Interviewer: This site, on a predicted thioesterase from Streptococcus henryi, combines a strand edge offering backbone hydrogen bonds with helices bearing both nonpolar and charged side chains. A binder has to suit that mixed chemistry.

The target sequence is: MSIFIKHYHTNLEHSAQAMGSGTLQVLSTPSLVAFMENATLSAIEDKISNQETSVGTRMEINHLAASKIGNTIKVVVTEISNNGRQFLFTIEAYDDNKLIGTAKHTRVKVDIDRFLAKVN

The starting design, a 91-residue minibinder, is: SAGMTLVIEADPDVDYGVAAFAIALDFVGFYEALGDPKAAERAFVKRFKQRPEVKKLSKEKQAKLLRHLAENTFERNFGVDPEEVLELYES

Predicted structure:
């Protein structure tokens, strides 16, 4: 089992308030998902060639507790498995020592040129 | 927001070379901010049409991608009617 850790400082761009509510200065769920996804991408960076990348296909997330904007979120990848083309991740997120989220995530390895050709 | 449990999915066979997972997250953000699924649908469709990577897709591919997101993420998590989302897109 691998452990990979990455820290994310939060600012107003990561708040639920960014969508125009004006009162909530707490970490949004989409930002937490983005931190978790970024951590998983970083965790497998050395398993991906220059011609490849990974794209997220699934995330099951429990956003368990609010965090104030300005706090730093620690994302911990507690498990990584690889079945050839897919990587599966177990993830925890902490605000200080408080568990604020858990997730299971799937990423698929893709050839960059082939993936981008699909846009056309 | 805290207390939220979600399943977010993007099918690589229907993503047409765009970051469909990130696009699906726009809906979650609008729902969190607006608190009303109907308002979130309208805001989402407006943002979806404005994304440069979406604009590069044919209209047929845009609609297929949108249907997939609506069926597999928006309906699953928030009870959204995928046909309503497509109607907003077509209007």
């Amino acid at each position: 089992m691998s452990i990979f850790i990455k820290h994310y400082h939060t600012n107003l761009e990561h708040s639920a308030q960014a969508m125009g509510s004006g009162t909530l200065q707490v970490l949004s769920t989409p930002s937490l998902v983005a931190f978790m996804e970024n951590a998983t991408l970083s965790a497998i960076e050395d398993k991906i060639s220059n011609q490849e990348t990974s794209v997220g296909t699934r995330m099951e997330i429990n956003h368990l507790a609010a965090s104030k904007i300005g706090n730093t979120i620690k994302v911990v990848v507690t498990e990584i498995s690889n079945n050839g083309r897919q990587f599966l991740f177990t993830i925890e997120a902490y605000d200080d020592n408080k568990l604020i989220g858990t997730a299971k995530h799937t990423r698929v390895k893709v050839d960059i040129d082939r993936f981008l050709a699909k846009v056309n | 927001s805290a207390g939220m449990t979600l399943v977010i999915e993007a099918d690589p066979d229907v993503d047409y070379g765009v970051a469909a997972f990130a696009i699906a997250l726009d809906f979650v953000g609008f729902y969190e901010a607006l608190g009303d699924p109907k308002a979130a649908e309208r805001a989402f469709v407006k943002r979806f049409k404005q994304r440069p990577e979406v604009k590069k897709l044919s209209k047929e591919k845009q609609a297929k991608l949108l249907r997939h997101l609506a069926e597999n993420t928006f309906e699953r998590n928030f009870g959204v009617d995928p046909e309503e989302v497509l109607e907003l897109y077509e209007s």

How do they meet?

Designer: All structures and outcomes here are computed predictions, not measurements. The binder's first strand pairs with the target strand from Thr57 to His63. Its first helix lies against target Pro30 and Val33, and the loop between them reaches target Phe115, Lys118 and Val119.

Interviewer: Is E32N predicted to hold the target more firmly than the starting design?

Designer: No, far less firmly. Binder Glu32 rests against target Ala16 and Ser28 and hydrogen-bonds to the backbone of Thr29. Asparagine only grazes target Thr29 and Pro30. It is shorter and uncharged, so it probably cannot replace the carboxylate at that backbone.

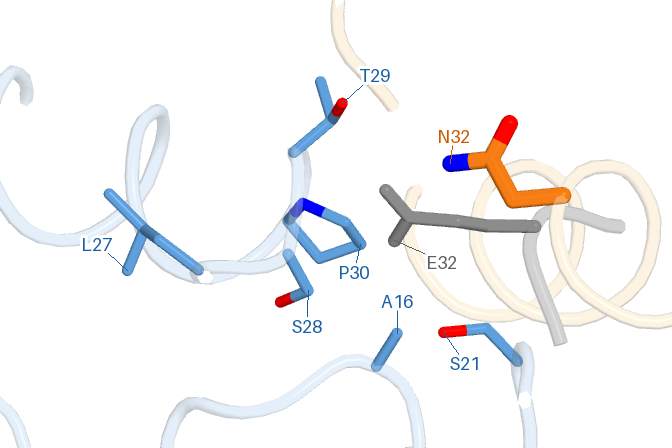
E32N near target Ala16, Ser28, Thr29 and Pro30, with the old side chain gray, the new one orange and target residues blue. In every panel, a dashed line is a polar contact in that particular model; the description keeps to bonds found in a majority of the models.

Interviewer: How does predicted affinity change with A33F?

Designer: It holds steady. Binder Ala33 brushes target Met19 and Ser21, while phenylalanine brushes Ala16, Gln17 and Ser21. The ring apparently finds room but no snug pocket, and the substitution is not kept.

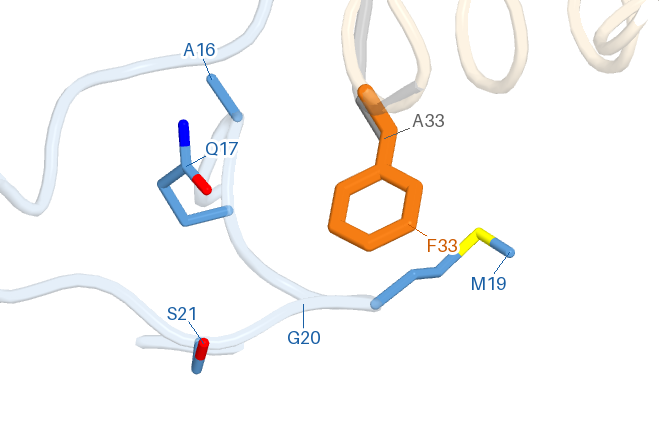
A33F with target Ala16, Gln17, Met19 and Ser21.

Interviewer: Is the F21Y mutant expected to be a better binder than the best design so far?

Designer: No, a poorer one. Binder Phe21 nestles among target Val33, Glu37 and the stretch from Gly56 to Met59. Tyrosine keeps most of that but loses Val33, and binder Pro12 loses its backbone hydrogen bond to target Lys118. The added hydroxyl may shift the ring in a close-fitting site.

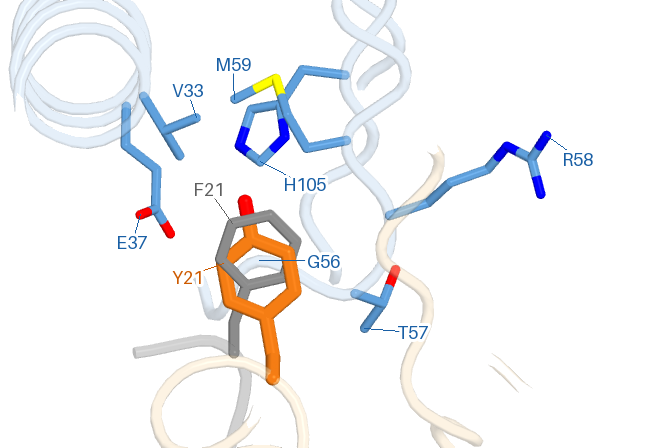
F21Y among target Val33, Glu37, Gly56 to Met59, and His105.

Interviewer: Does E32I give a firmer modelled grip?

Designer: No, a looser one, though the drop is smaller than with asparagine. Isoleucine only skims target Thr29 and Pro30, and binder Met4 loses contact with Thr29. Its side chain cannot hydrogen-bond. With both replacements faring worse, I infer that glutamate's reach and carboxylate matter here.

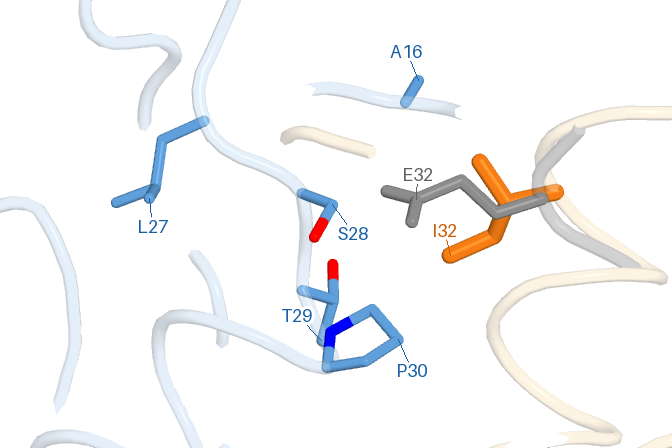
E32I with target Ala16, Ser28, Thr29 and Pro30.

Interviewer: What does F30Y do to predicted affinity?

Designer: It stays about level. Neither ring at binder position 30 makes lasting contact with the target. Binder Pro12 again loses its bond to target Lys118, which suggests that bond is dispensable. The starting design remains the best so far.

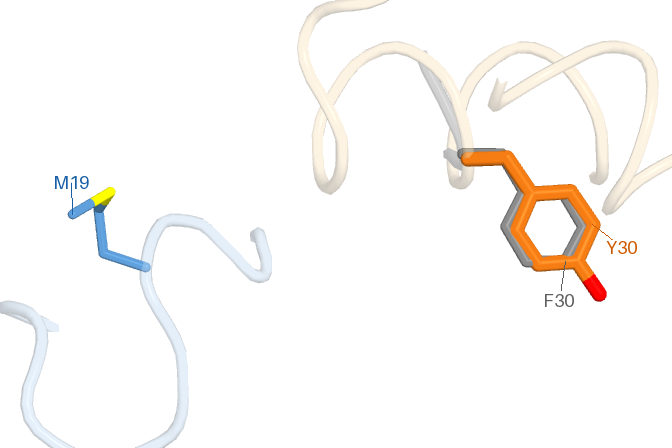
F30Y with target Met19.

Interviewer: Does V28R make a better binder in the predictions?

Designer: No, a much poorer one. Binder Val28 sits against target Pro30. Arginine touches both Thr29 and Pro30, and binder Glu32 gains a hydrogen bond to Thr29, but binder Ser1 and Met4 lose their hold on that threonine. A long, charged side chain may crowd a spot that compact valine fits.

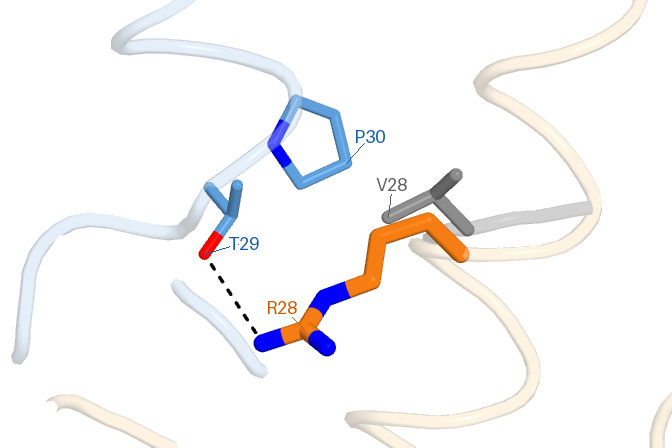
V28R beside target Thr29 and Pro30.

Interviewer: With H68N, is the target predicted to be held more firmly?

Designer: Yes, more firmly, and this becomes the best design so far. Binder position 68, in the fourth helix, has no persistent target contact as either residue. Elsewhere, binder Ser1 gains a backbone hydrogen bond to target His63, while binder Glu9 loses its packing against target Arg58. The effect is presumably indirect, and the contacts do not settle its cause.

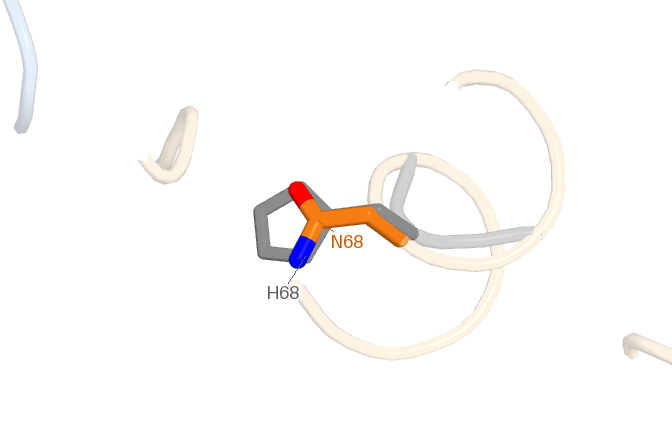
H68N, with no target residue close enough to be drawn.

Interviewer: On that background, how does L25Y affect predicted affinity?

Designer: It falls. Binder Leu25 lies against target Val33. Tyrosine keeps that contact, adds target Ala34 and hydrogen-bonds to Glu37. However, binder Ile8 and Phe21 both lose Val33, and the salt bridge that binder Asp15 now makes with target Lys118 disappears. The larger ring seems to win its contacts at its neighbours' expense.

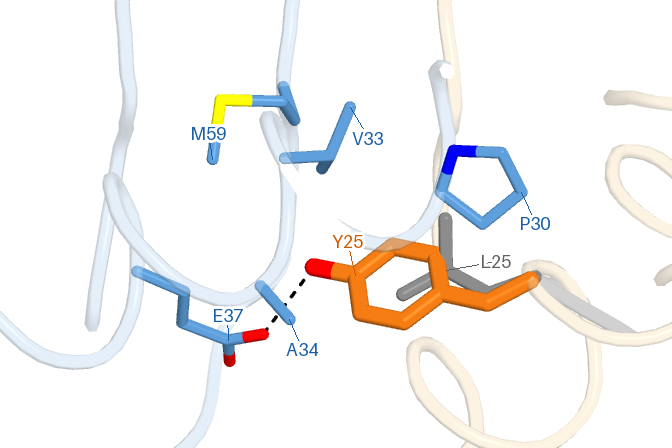
L25Y with target Pro30, Val33, Ala34 and Glu37.

Interviewer: Is the G17Y mutant a better predicted binder than the best design so far?

Designer: No, it is poorer. Binder Gly17, in the loop, lightly touches target Phe115, Leu116, Lys118 and Val119, whereas tyrosine makes no stable contact. Binder Phe21 also loses target Val33, and binder Glu32 loses target Ala16. Glycine's small size or backbone freedom may let the loop sit close.

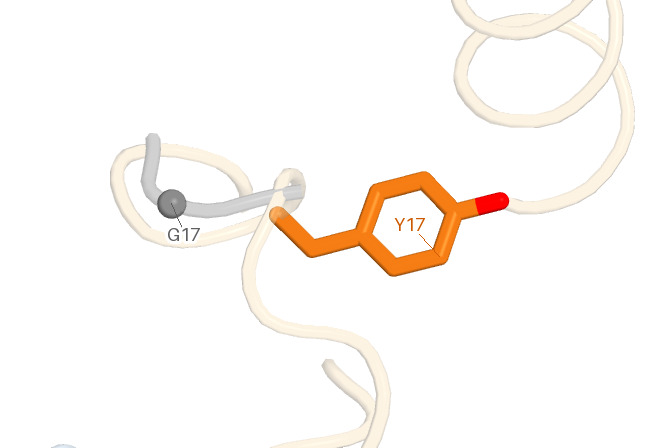
G17Y, with the old binder laid onto the new pose and no target residue close enough to be drawn.

Interviewer: Does R76F make the predicted hold any firmer?

Designer: No, it is about as firm. Binder Arg76 lies near target Arg58, positive beside positive, and phenylalanine removes that pairing without forming a contact. Binder Glu9 regains packing with Arg58, but binder Asp15 loses its salt bridge and Phe21 loses target Val33. The repulsion may be minor, or its relief offset. Arginine stays.

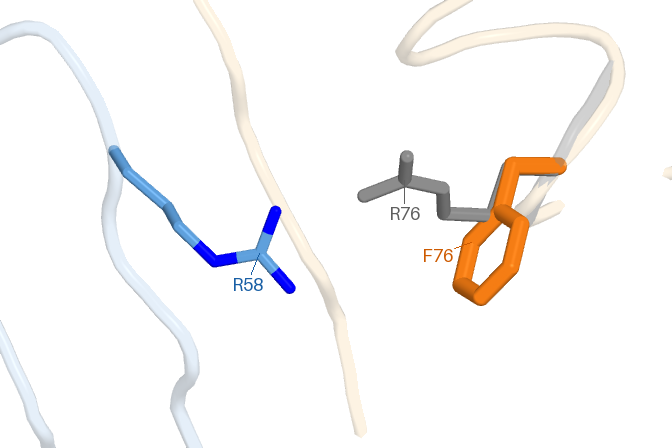
R76F with target Arg58.

Interviewer: Describe the change in predicted affinity with I8T.

Designer: It falls sharply. Binder Ile8 makes a backbone hydrogen bond with target Met59 and presses its side chain against target Val33. Threonine preserves the bond but loses Val33, and the contacts of binder Asp15 with target Lys118 and binder Glu32 with target Ala16 also go. Strand pairing alone seems insufficient without the larger, nonpolar side chain.

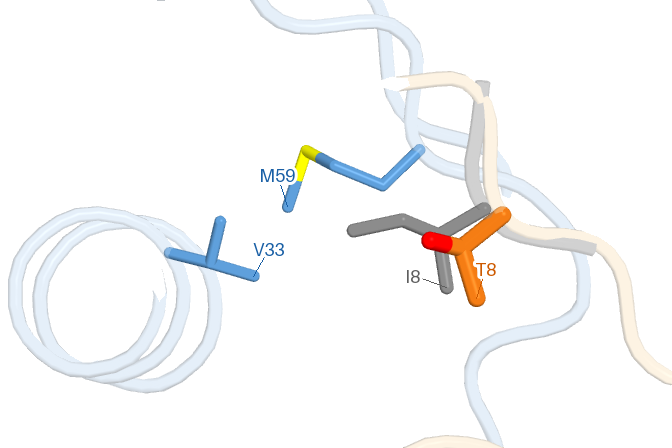
I8T with target Val33 and Met59.

Interviewer: Is L57Y expected to yield a better binder?

Designer: No, a poorer one. Leucine and tyrosine at binder position 57 both lean on target Val119, so the ring adds no partner. Meanwhile binder Ser1 loses its bond to target His63, and binder Asp15 its salt bridge. Extra bulk might disturb the fit, but the local contacts do not explain the decline.

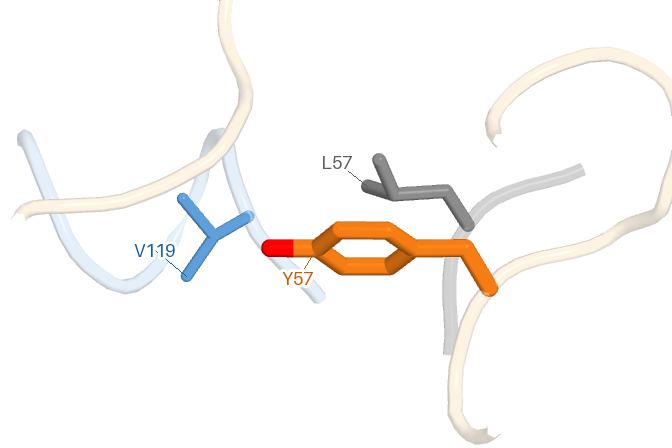
L57Y beside target Val119.

Interviewer: Does A19D leave the target more firmly bound in the model?

Designer: Yes, more firmly, so it joins H68N in the best design so far. Binder Ala19 has no regular target contact, and aspartate brings a negative charge near target Glu37, which would normally be unfavorable. Binder Ser1 also loses its bond to target His63, and binder Phe21 loses target Thr57. These contacts do not explain the gain. Aspartate can stabilize the start of a helix, and it sits just before one, but that is conjecture.

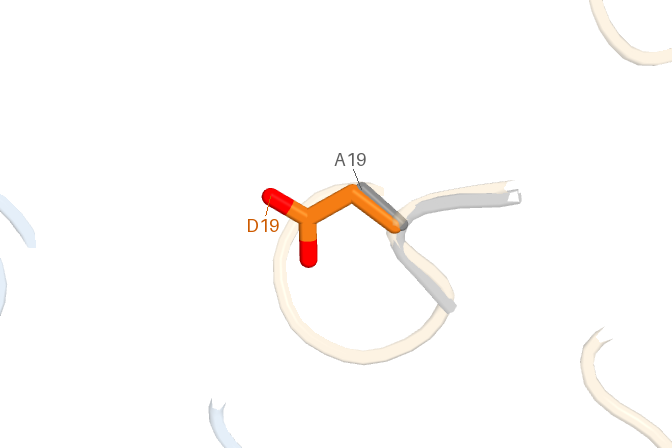
A19D, with no target residue close enough to be drawn.

Interviewer: What happens to predicted affinity when D15M is added?

Designer: It is essentially unchanged. Binder Asp15 touches target Phe115 and forms the salt bridge with Lys118. Methionine gives up the bridge, keeps Phe115 and reaches target Val55 and Thr57. Added packing plausibly compensates for the lost charge pair. The substitution is not carried forward.

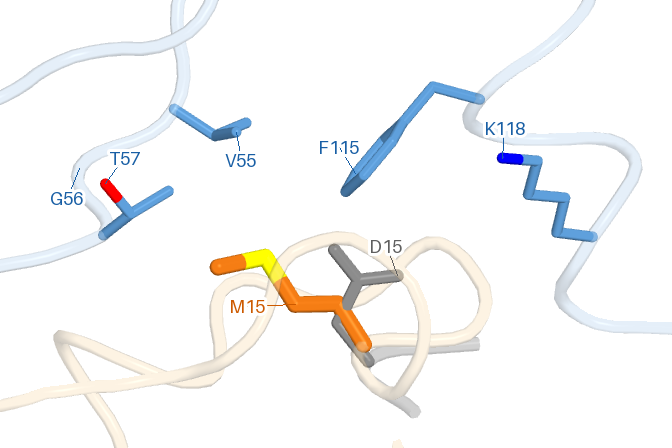
D15M with target Val55, Thr57, Phe115 and Lys118.

Interviewer: Is the A10Q mutant predicted to bind better than the best design so far?

Designer: No, far worse. Binder Ala10 shares a backbone hydrogen bond with target Thr57. Glutamine retains it and adds side-chain contact with Thr57, while binder Asp15 loses its salt bridge. That loss is tolerated in D15M, so I suspect instead that a long polar side chain fits badly at this end of the strand.

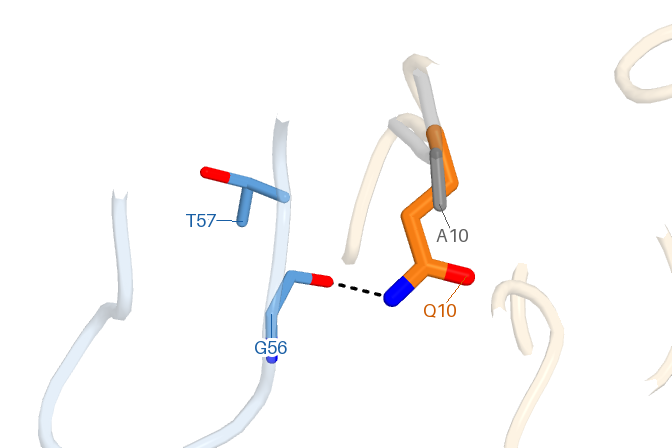
A10Q with target Gly56 and Thr57.

Interviewer: Does D15Y tighten the predicted grip?

Designer: No, it is just about as firm. Tyrosine trades the salt bridge for contact with target Val55 and a hydrogen bond to the backbone of Gly56, while keeping Phe115. As with methionine, binder Pro12 loses its bond to target Lys118. This position seems to accept quite different chemistries, and aspartate stays.

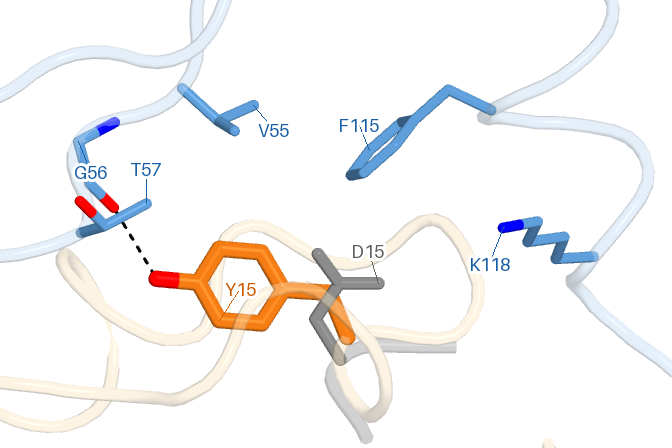
D15Y with target Val55, Gly56, Phe115 and Lys118.

Interviewer: How does predicted affinity respond to L6H?

Designer: It drops steeply. Leucine and histidine at binder position 6 both pair through the backbone with target Ile61. Farther away, binder Pro12 loses target Thr57 and Lys118, and binder Phe21 loses target His105, although binder Glu32 gains contact with target Thr29. Leucine touches Ile61 in the starting design, so a polar ring may be unsettling nonpolar surroundings, though the local contacts do not show it.

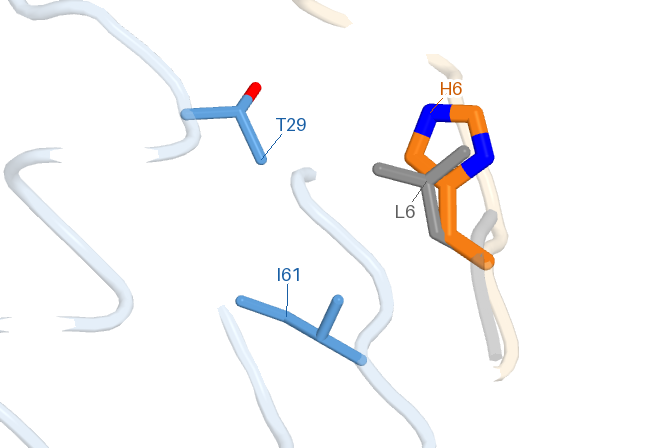
L6H with target Thr29 and Ile61.

Interviewer: Does G17I give a better binder, according to the predictions?

Designer: No, a poorer one. Of glycine's light contacts, isoleucine retains only target Phe115. Binder Val18 gains Phe115, but binder Asp15 loses it, and the backbone hydrogen bonds from binder Pro12 to target Lys118 and binder Tyr16 to target Val119 disappear. Together with the tyrosine result, this suggests that a bulky side chain here distorts the loop.

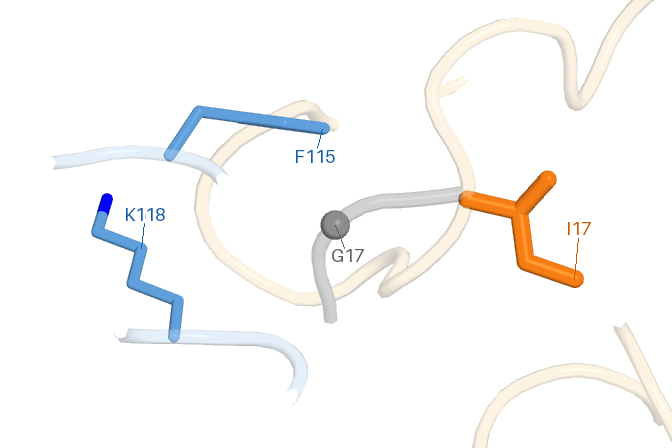
G17I with target Phe115 and Lys118.

Interviewer: Which design is best overall?

Designer: The H68N+A19D mutant, which has a confidently modelled interface and is predicted to bind far better than the starting design. Neither substitution forms an attractive contact of its own with the target.

Its sequence is: SAGMTLVIEADPDVDYGVDAFAIALDFVGFYEALGDPKAAERAFVKRFKQRPEVKKLSKEKQAKLLRNLAENTFERNFGVDPEEVLELYES

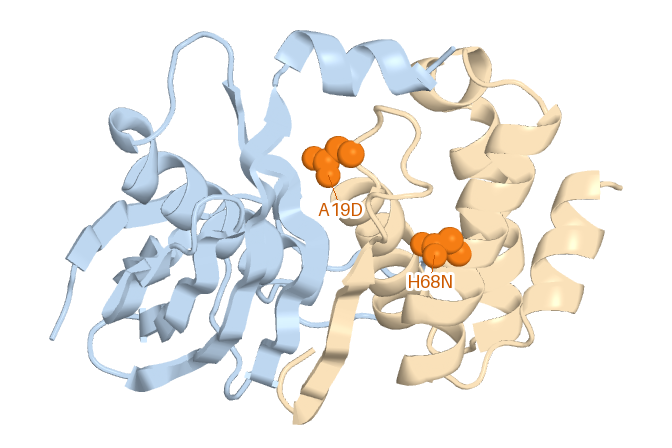
The final complex, with the target pale blue, the binder pale orange and the side chains changed by H68N+A19D as orange spheres.

Interviewer: What does this target want from a binder?

Designer: The predictions favor a strand paired with target Thr57 to His63, with nonpolar leucine at binder position 6, isoleucine at 8 and small alanine at 10. Around target Val33, they favor binder Ile8, Phe21 and Leu25 fitting together. They also favor compact binder Val28 against target Pro30, Glu32 reaching the backbone of target Thr29, and Gly17 and Leu57 near target Val119.

Binder positions 15, 30, 33 and 76 tolerate the replacements tried, while Asn68 and Asp19 improve predicted binding for reasons the contacts leave open. The predictions disfavor polar replacements at binder positions 6, 8 and 10, tyrosine at 21, 25 or 57, arginine at 28, bulk at 17 and giving up the glutamate at 32.